Nanobody CDR3 against the helix-and-strand face of a BolA-family protein

The binder in this campaign covered a mixed surface on its target: an exposed stretch of helix, the end of a following helix, a short loop, and the edge of a strand. The patch was part greasy and part polar, with charges of both signs at one end. The target was a putative transcriptional regulator of the BolA superfamily from Gammaproteobacteria, and the sequence used may be a single domain of it. The binder was a nanobody of 118 residues.

Target sequence: MIEDIKNRLSEHFPDSDITVQGEGSHYDLQVISSAFDGVRPVKRQQMVYAAINDWIRDGALHAVNIKAISPSE
Starting binder sequence: QVQLQESGGGLVQAGGSLRLSCAASGTTLSNKDVGWYRQAPGKERELVAGIWSDDSIKYADSVKSRFTISRDNAKNTVYLQMNSLKPEDTAVYYCAAIVIGDVLKMYWGQGTQVTVSS

Backbone model:
Amino acid sequence: MIEDIKNRLSEHFPDSDITVQGEGSHYDLQVISSAFDGVRPVKRQQMVYAAINDWIRDGALHAVNIKAISPSE
Amino acid sequence: QVQLQESGGGLVQAGGSLRLSCAASGTTLSNKDVGWYRQAPGKERELVAGIWSDDSIKYADSVKSRFTISRDNAKNTVYLQMNSLKPEDTAVYYCAAIVIGDVLKMYWGQGTQVTVSS
């Protein structure tokens, strides 16, 4: 599951540095991408959710913590 | 504090009906992804029905045409009407809501038991 999440996030954020940790249905995600430059926190969460919402909606993921970071911060 | 509270579960004979309610406090359910999920002993938790932030609706194939999800924004409640119940529907039913602010949080209710006897 970790590799699946990393691959999905890499597809949506091609220039990113991605860290995925967790097990079962609980995961911590860190995405470092210039796509977040000047983007408000709520929009960053929405952008990452859009990449993985199928897994969340289907119940494969029960808890996800997202850090969406701009390299210039 | 965001809380979700399920109600309406119980024991029912096959062919019967139940209506589950998921009432929220500390957040509004309007324009949010809300789902009903179930978990039978020894099985993974699975989506039963979802009503998404754009008001689109998804059902599991196993419950299609028998179950109806609906949202009452005035009561801040999401319902699951379950008709033509089968023993295979026996499970703990959970509601969940995805709240996206500066952080994303999934909130889960405590669950309500539905038991369908033959």

Residues are numbered sequentially along each chain as shown. Every structure and every effect on binding described here came from computation, and none was measured at the bench.

In the starting model, the nanobody's CDR3 did most of the work. Ile98 packed on the target's Tyr49 and Ile56, Ile100 on Gln45, Gln46 and Tyr49, and Asp102 on Pro41. Leu104 packed on Tyr49 and Ile66 while its backbone hydrogen-bonded to Gln45, and Met106 sat against Ile56 and His62. At the charged end, binder Asp33 in CDR1 paired with target Arg57 and hydrogen-bonded to Tyr49, and in CDR2 Trp52 lay on Arg57 while Lys58 paired with Asp58. Framework residues Tyr37, Arg45, Leu47 and Trp108 filled in around Arg57, Asp58, Gly59 and His62. This design was the first incumbent.

Trial 1 made K58N+G101K. Binder Lys58 held a salt bridge with target Asp58, and Gly101, in CDR3, only grazed Pro41, Val42 and Gln45. Under K58N+G101K, binding to the target was predicted to be much worse. Asn58 kept no lasting contact, Lys101 made the same glancing ones as the glycine, and binder Tyr37 no longer packed on Arg57. Asparagine carries no charge, so loss of the pairing with Asp58 was a likely contributor. The incumbent was unchanged.

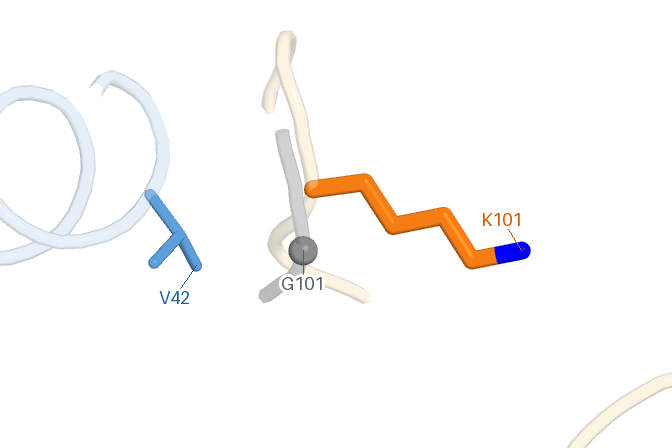
Close-up of G101K, with the old side chain in gray, the new one in orange and the target's Val42 in blue. Dashes in these pictures mark polar contacts in a single prediction; the text counts only contacts that most of the models share.

Trial 2 made D33Q+D102W. In the incumbent, binder Asp33 met both Tyr49 and Arg57 of the target, and Asp102 packed on Pro41. For the binder in complex with the target, the D33Q+D102W variant was predicted to be a strongly affinity-reducing change. The model gave no reliable placement, so the new contacts cannot be described. Glutamine is neutral and could not have kept the salt bridge with Arg57, which may be part of the reason. Neither mutation was kept.

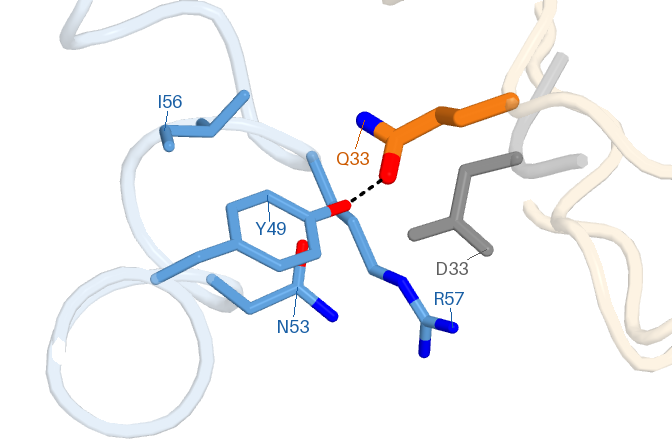
Close-up of D33Q, with the target's Tyr49, Asn53, Ile56 and Arg57.

Trial 3 made W52Q+K58H, both in CDR2. Binder Trp52 packed on target Arg57, and Lys58 paired with Asp58. On the matter of W52Q+K58H, binding was predicted to suffer heavily. Again the complex could not be placed with confidence. The pair removed a broad aromatic ring and a dependable positive charge together, which plausibly weakened the grip on Arg57 and Asp58, though the two losses cannot be separated. The starting design stayed the incumbent.

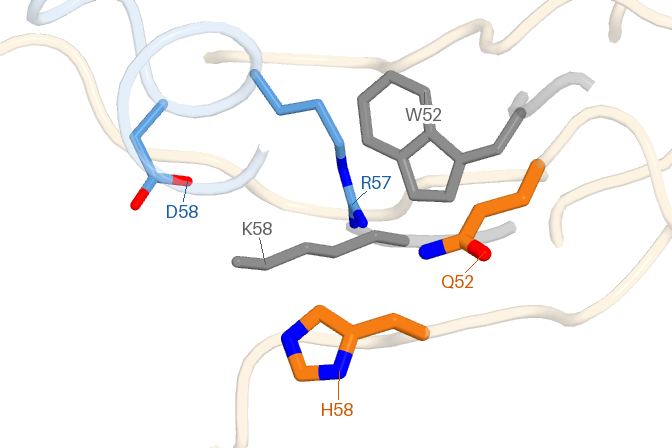
Close-up of K58H and W52Q, with the target's Arg57 and Asp58.

Trial 4 made I100G+D102P in CDR3. Binder Ile100 packed on Gln45, Gln46 and Tyr49 of the target, and Asp102 on Pro41. Affinity after I100G+D102P was predicted to stand far below that of the incumbent. Gly100 merely brushed Gln45. The backbones of Gly101 and Pro102 now hydrogen-bonded to Gln45, and Leu104 gained packing on Gln45 and a backbone-to-backbone bond with Ile66, but Tyr37 lost its packing on Arg57 and Gly59, and Arg45 its packing on His62. Glycine has no side chain to fill the space isoleucine had held, a probable part of the cost. The pair was dropped.

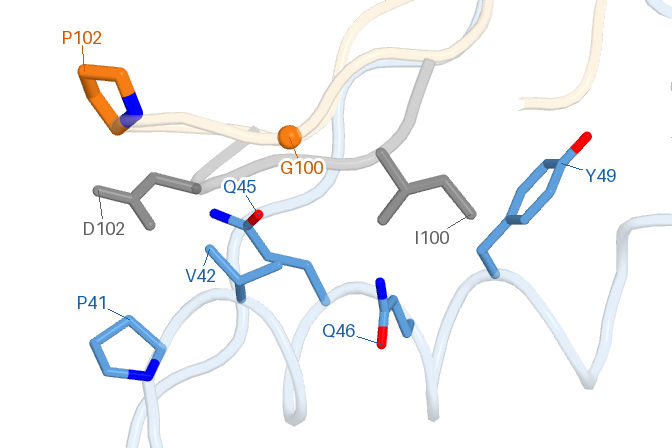
Close-up of I100G and D102P, with the target's Pro41, Val42, Gln45, Gln46 and Tyr49.

Trial 5 made I100L+G101A, a gentler change to the same stretch of CDR3. Binder Ile100 touched Gln45, Gln46 and Tyr49, and Gly101 skimmed Pro41, Val42 and Gln45. Under I100L+G101A, binding to the target was predicted to be much worse. Leu100 packed on Tyr49 alone, and Ala101 grazed only Gln45. Asp102 exchanged its packing on Pro41 for a backbone bond to Gln45, Val103 packed on Asn65, Leu104 reached Ile56, and Trp108 lost its hydrogen bond to the backbone of His62. Leucine is as greasy as isoleucine but shaped differently, so fit may have mattered here. The incumbent held.

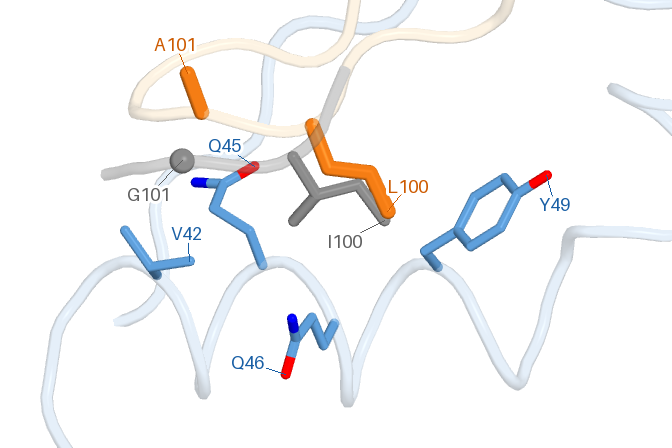
Close-up of I100L and G101A, with the target's Val42, Gln45, Gln46 and Tyr49.

Trial 6 made L104I+K105V. Binder Leu104 packed on Tyr49 and Ile66 of the target and bonded to Gln45 through its backbone, while Lys105 had no lasting contact. For the binder in complex with the target, the L104I+K105V variant was predicted to be an affinity-reducing change. Ile104 kept the packing but its backbone now bonded to that of Val64 rather than to Gln45, and Val105 only grazed His62. Ile98 gained packing on Arg57, while Arg45 left His62, Asp102 left Pro41 and Met106 left Ile56. The shifted backbone bond and these scattered losses may together explain the drop. Neither mutation was carried forward.

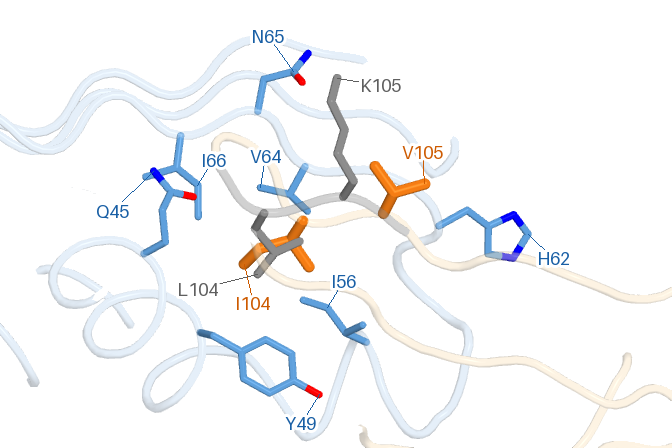
Close-up of L104I and K105V, with the target's Gln45, Tyr49, Ile56, His62, Val64, Asn65 and Ile66.

Trial 7 made I100F+L104A. Binder Ile100 lay against Gln45, Gln46 and Tyr49, and Leu104 packed on Tyr49 and Ile66 while its backbone held Gln45. On the matter of I100F+L104A, binding was predicted to suffer. Phe100 kept all three of its neighbors and added Val42. Ala104 packed on Gln45 and Ile66, with a backbone-to-backbone bond to Ile66, but no longer reached Tyr49. The backbones of Gly101 and Asp102 bonded to Gln45 and Met106 packed on Ala63, while Tyr37, Leu47 and Asp102 lost their packing on Arg57, Asp58 and Pro41. Alanine's small side chain probably left space unfilled, but the share due to each mutation is unknown. The incumbent stayed.

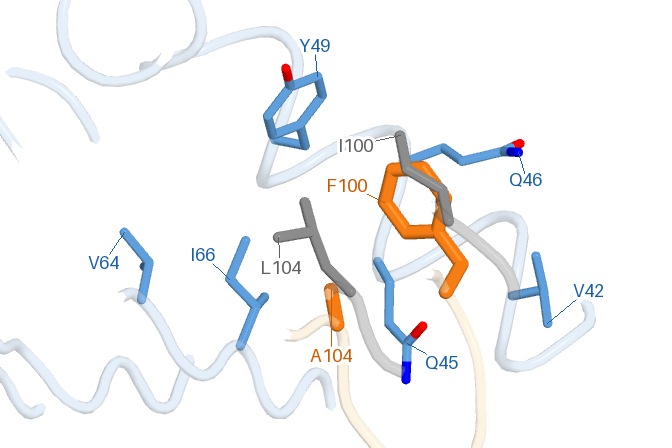
Close-up of I100F and L104A, with the target's Val42, Gln45, Gln46, Tyr49, Val64 and Ile66.

Trial 8 made I98L+L104I. Binder Ile98 packed on Tyr49 and Ile56 of the target, and Leu104 on Tyr49 and Ile66, with its backbone bonded to Gln45. Affinity after I98L+L104I was predicted to stand far below that of the incumbent. Leu98 touched the same two residues, and Ile104 added packing on Gln45 but lost the backbone bond there, which Asp102 picked up instead. Leu47 left Asp58, Ile100 left Gln45 and Asp102 left Pro41. So much contact survived that the size of the drop is not well explained. The starting design remained the incumbent.

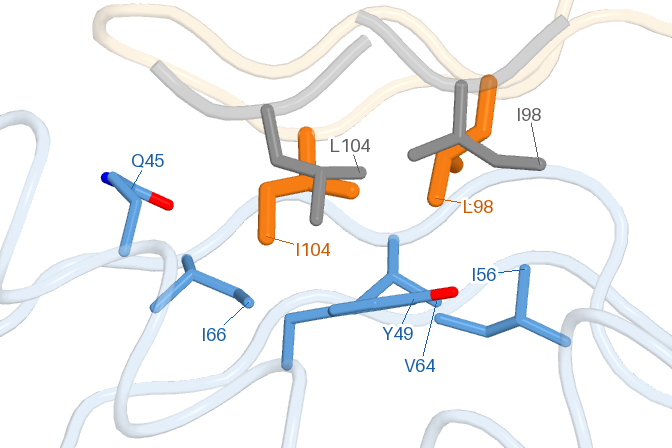
Close-up of L104I and I98L, with the target's Gln45, Tyr49, Ile56, Val64 and Ile66.

Trial 9 made I57T+V103Q. Binder Ile57, in CDR2, had no lasting contact with the target, and Val103, in CDR3, only brushed Gln45. Under I57T+V103Q, binding to the target was predicted to be better. Thr57 still touched nothing steadily, whereas the side chain of Gln103 hydrogen-bonded to the backbone of target Ile66. A polar side chain can make such a bond where valine's cannot, so Gln103 is the likelier source of the gain, though neither mutation was tried alone. Both were carried forward, and this design became the incumbent.

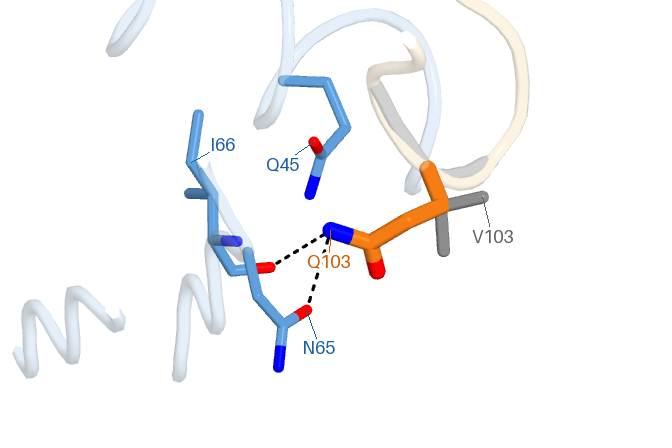
Close-up of V103Q, with the target's Gln45, Asn65 and Ile66.

Trial 10 made I100Y+D102I on that new background. Binder Ile100 packed on Gln45, Gln46 and Tyr49 of the target, and Asp102 on Pro41. For the binder in complex with the target, the I100Y+D102I variant was predicted to be a strongly affinity-reducing change. Tyr100 packed on Val42, Gln45 and Gln46 but not on Tyr49, and Ile102 bonded to Gln45 through its backbone, as did Gly101. Gln103 packed on Lys67, Leu104 packed on Gln45 but lost its backbone bond there, and Tyr37 left Arg57. Tyrosine is much larger than isoleucine and may have forced the loop to shift. Both mutations were set aside.

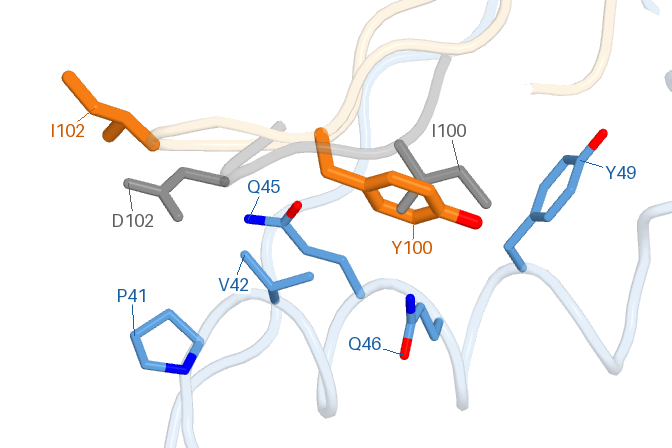
Close-up of I100Y and D102I, with the target's Pro41, Val42, Gln45, Gln46 and Tyr49.

Trial 11 made I98V+K105R. Binder Ile98 packed on Tyr49 and Ile56 of the target, and Lys105 had no lasting contact. On the matter of I98V+K105R, binding was predicted to improve. Val98 kept Tyr49 but not Ile56, and Arg105 just grazed Asn65. Valine is slightly smaller than isoleucine and may have fitted more easily, but the contacts do not account for the gain. Val98 and Arg105 joined Thr57 and Gln103 in the incumbent.

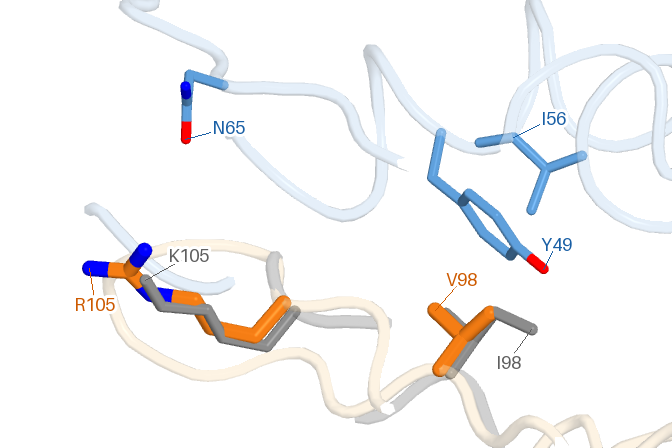
Close-up of I98V and K105R, with the target's Tyr49, Ile56 and Asn65.

Trial 12 made G101F+Q103T. Binder Gly101 skimmed Pro41, Val42 and Gln45, and the side chain of Gln103 bonded to the backbone of target Ile66. Affinity after G101F+Q103T was predicted to stand far below that of the incumbent. Phe101 grazed only Val42, and Thr103 only Gln45. Threonine is polar but shorter than glutamine, which may be why the bond to Ile66 vanished; the bulky phenylalanine could have done harm as well. The incumbent kept its glycine and glutamine.

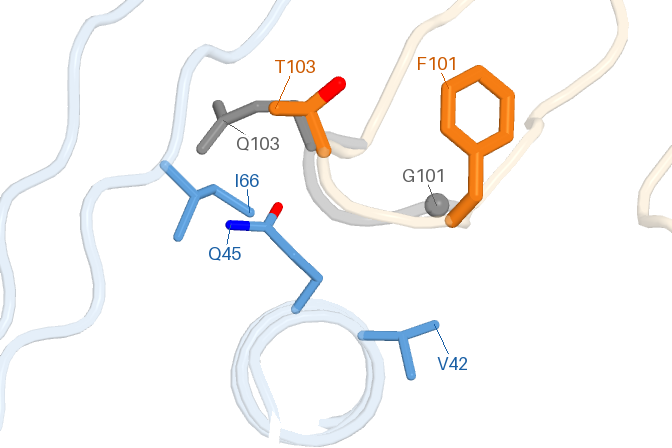
Close-up of Q103T and G101F, with the target's Val42, Gln45 and Ile66.

Trial 13 made W52R+D102M. Binder Trp52 packed on target Arg57, and Asp102 on Pro41. Under W52R+D102M, binding to the target was predicted to be much worse. No trustworthy placement emerged, so the new contacts are unknown. Arginine at position 52 would have set a positive charge near the target's own Arg57, a plausible source of repulsion. Neither mutation was adopted.

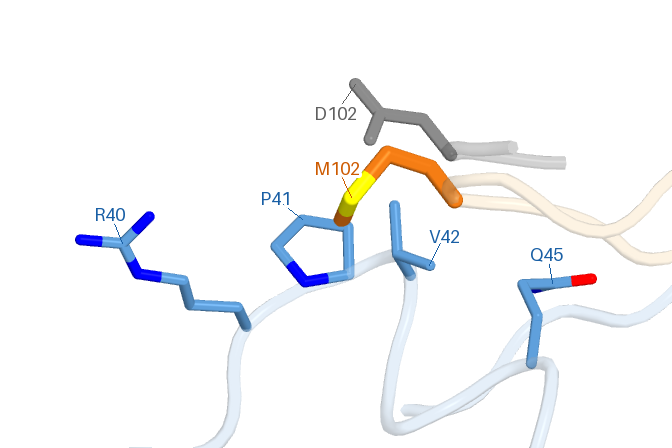
Close-up of D102M, the variant laid onto the earlier design's pose, with the target's Arg40, Pro41, Val42 and Gln45.

Trial 14 made G101N+M106F. Binder Gly101 lightly touched Pro41, Val42 and Gln45, and Met106, near the end of CDR3, packed on Ile56, Leu61 and His62 of the target. For the binder in complex with the target, the G101N+M106F variant was predicted to be an affinity-reducing change. Asn101 grazed Val42 and Gln45, while Phe106 packed on Ile56, His62, Ala63 and Val64. More contact did not bring a better prediction; the stiff, bulky ring may have fitted poorly, or Asn101 may have been the cost. The incumbent was unchanged.

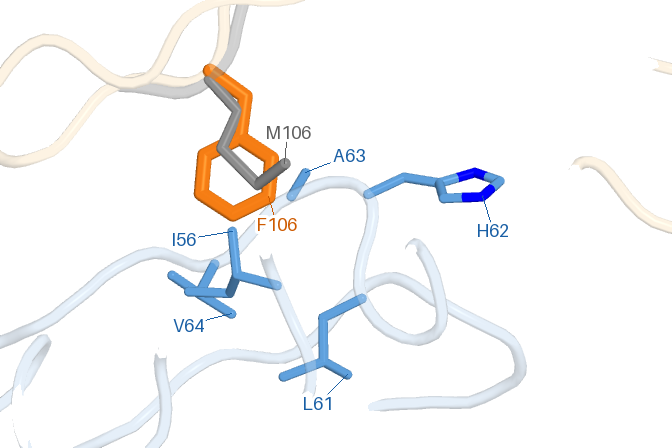
Close-up of M106F, with the target's Ile56, Leu61, His62, Ala63 and Val64.

Trial 15 made W52Y+M106I. Binder Trp52 packed on target Arg57, and Met106 on Ile56, Leu61 and His62. On the matter of W52Y+M106I, binding was predicted to improve. Tyr52 still packed on Arg57, and Ile106 held Ile56 and His62 but let go of Leu61. Each replacement kept the character of the old side chain, aromatic at 52 and greasy at 106, which may be why the contacts largely survived; they do not show where the gain arose. Both mutations entered the incumbent.

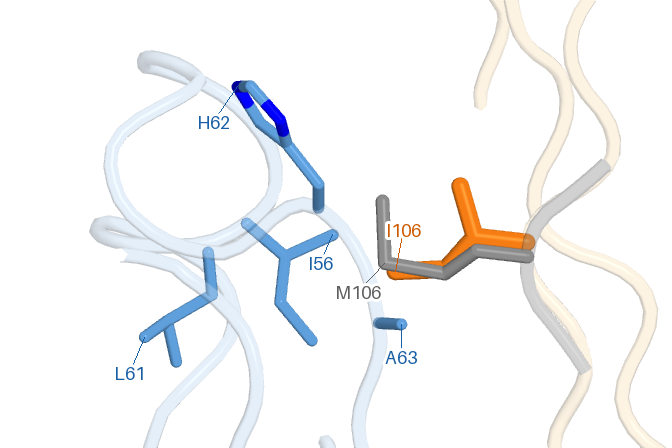
Close-up of M106I, with the target's Ile56, Leu61, His62 and Ala63.

Trial 16 made I100G+I106T. Binder Ile100 packed on Gln45, Gln46 and Tyr49 of the target, and Ile106 on Ile56 and His62. Affinity after I100G+I106T was predicted to stand far below that of the incumbent. The complex had no dependable placement. Two greasy side chains had been cut back at once, one to nothing and one to a smaller, polar group, so lost packing is a reasonable guess. Ile100 and Ile106 were retained.

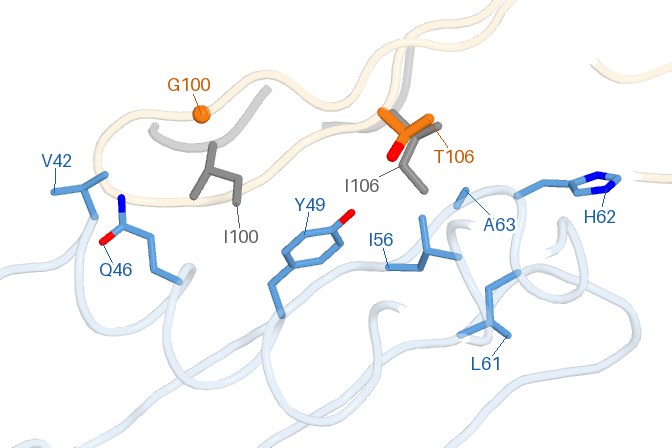
Close-up of I106T and I100G, the variant laid onto the earlier design's pose, with the target's Val42, Gln46, Tyr49, Ile56, Leu61, His62 and Ala63.

Trial 17 made D33L+I106T. Binder Asp33 paired with target Arg57 and both packed on and hydrogen-bonded to Tyr49, while Ile106 packed on Ile56 and His62. Under D33L+I106T, binding to the target was predicted to be much worse. Once more the model offered no placement to trust. Leucine cannot pair with Arg57, so the missing charge probably mattered, though I106T may have added to the damage. The incumbent stood.

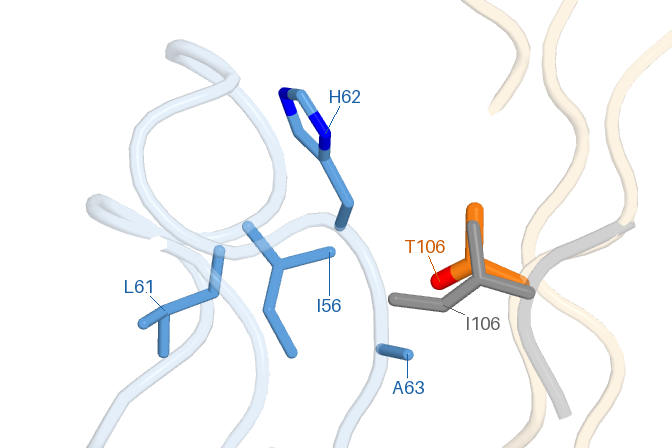
Close-up of I106T, the variant laid onto the earlier design's pose, with the target's Ile56, Leu61, His62 and Ala63.

The best design overall was therefore the one from trial 15, carrying W52Y+I57T+I98V+V103Q+K105R+M106I relative to the start. Its binding was predicted to be far better than that of the starting design, and its modelled interface was confident.

Final binder sequence: QVQLQESGGGLVQAGGSLRLSCAASGTTLSNKDVGWYRQAPGKERELVAGIYSDDSTKYADSVKSRFTISRDNAKNTVYLQMNSLKPEDTAVYYCAAVVIGDQLRIYWGQGTQVTVSS

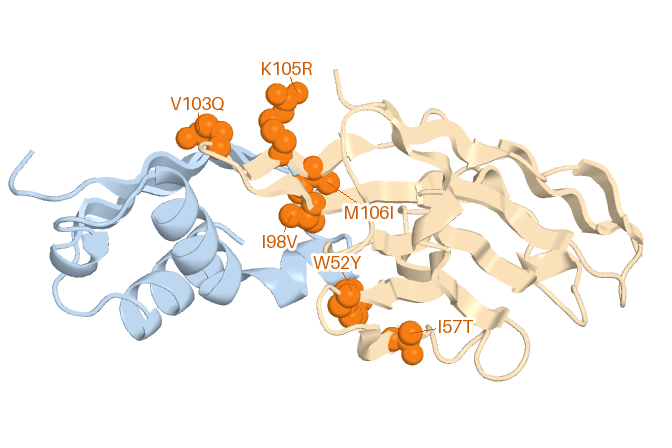
The whole final complex, with the target in pale blue, the binder in pale orange and the side chains that differ from the start as orange spheres.

What the predictions favor for this target is a charged, aromatic clamp at one end and a closely fitted greasy loop along the rest. At the clamp, they favor an acid at binder position 33 for Arg57 and Tyr49, a lysine at 58 for Asp58, and an aromatic ring at 52 over Arg57. Neutral replacements at 33, asparagine or histidine at 58, and glutamine or arginine at 52 all came with large predicted losses, though always beside a second mutation.

Along CDR3, isoleucine at 100 was never bettered: glycine, leucine, phenylalanine and tyrosine all appeared in poorer variants, so both missing and added bulk are suspect. Leucine at 104 likewise outlasted isoleucine and alanine. Valine served at 98, where leucine appeared in a much poorer pair. At 106 a mid-sized greasy side chain such as isoleucine looks best, with threonine and phenylalanine both in weaker variants. At 103, a glutamine long enough to bond to the backbone of Ile66 is favored over threonine.

Two quieter positions deserve equal care. Glycine at 101 is worth keeping, since lysine, alanine, phenylalanine and asparagine all came with losses, and so is aspartate at 102, where tryptophan, proline, isoleucine and methionine did too. Positions 57 and 105 touch the target little or not at all, and the predictions say little about what they need. Because every trial changed two residues at once, testing the favored mutations singly would be the most useful next step. Added contact alone is a poor guide here: several variants gained neighbors and were still predicted to bind less well.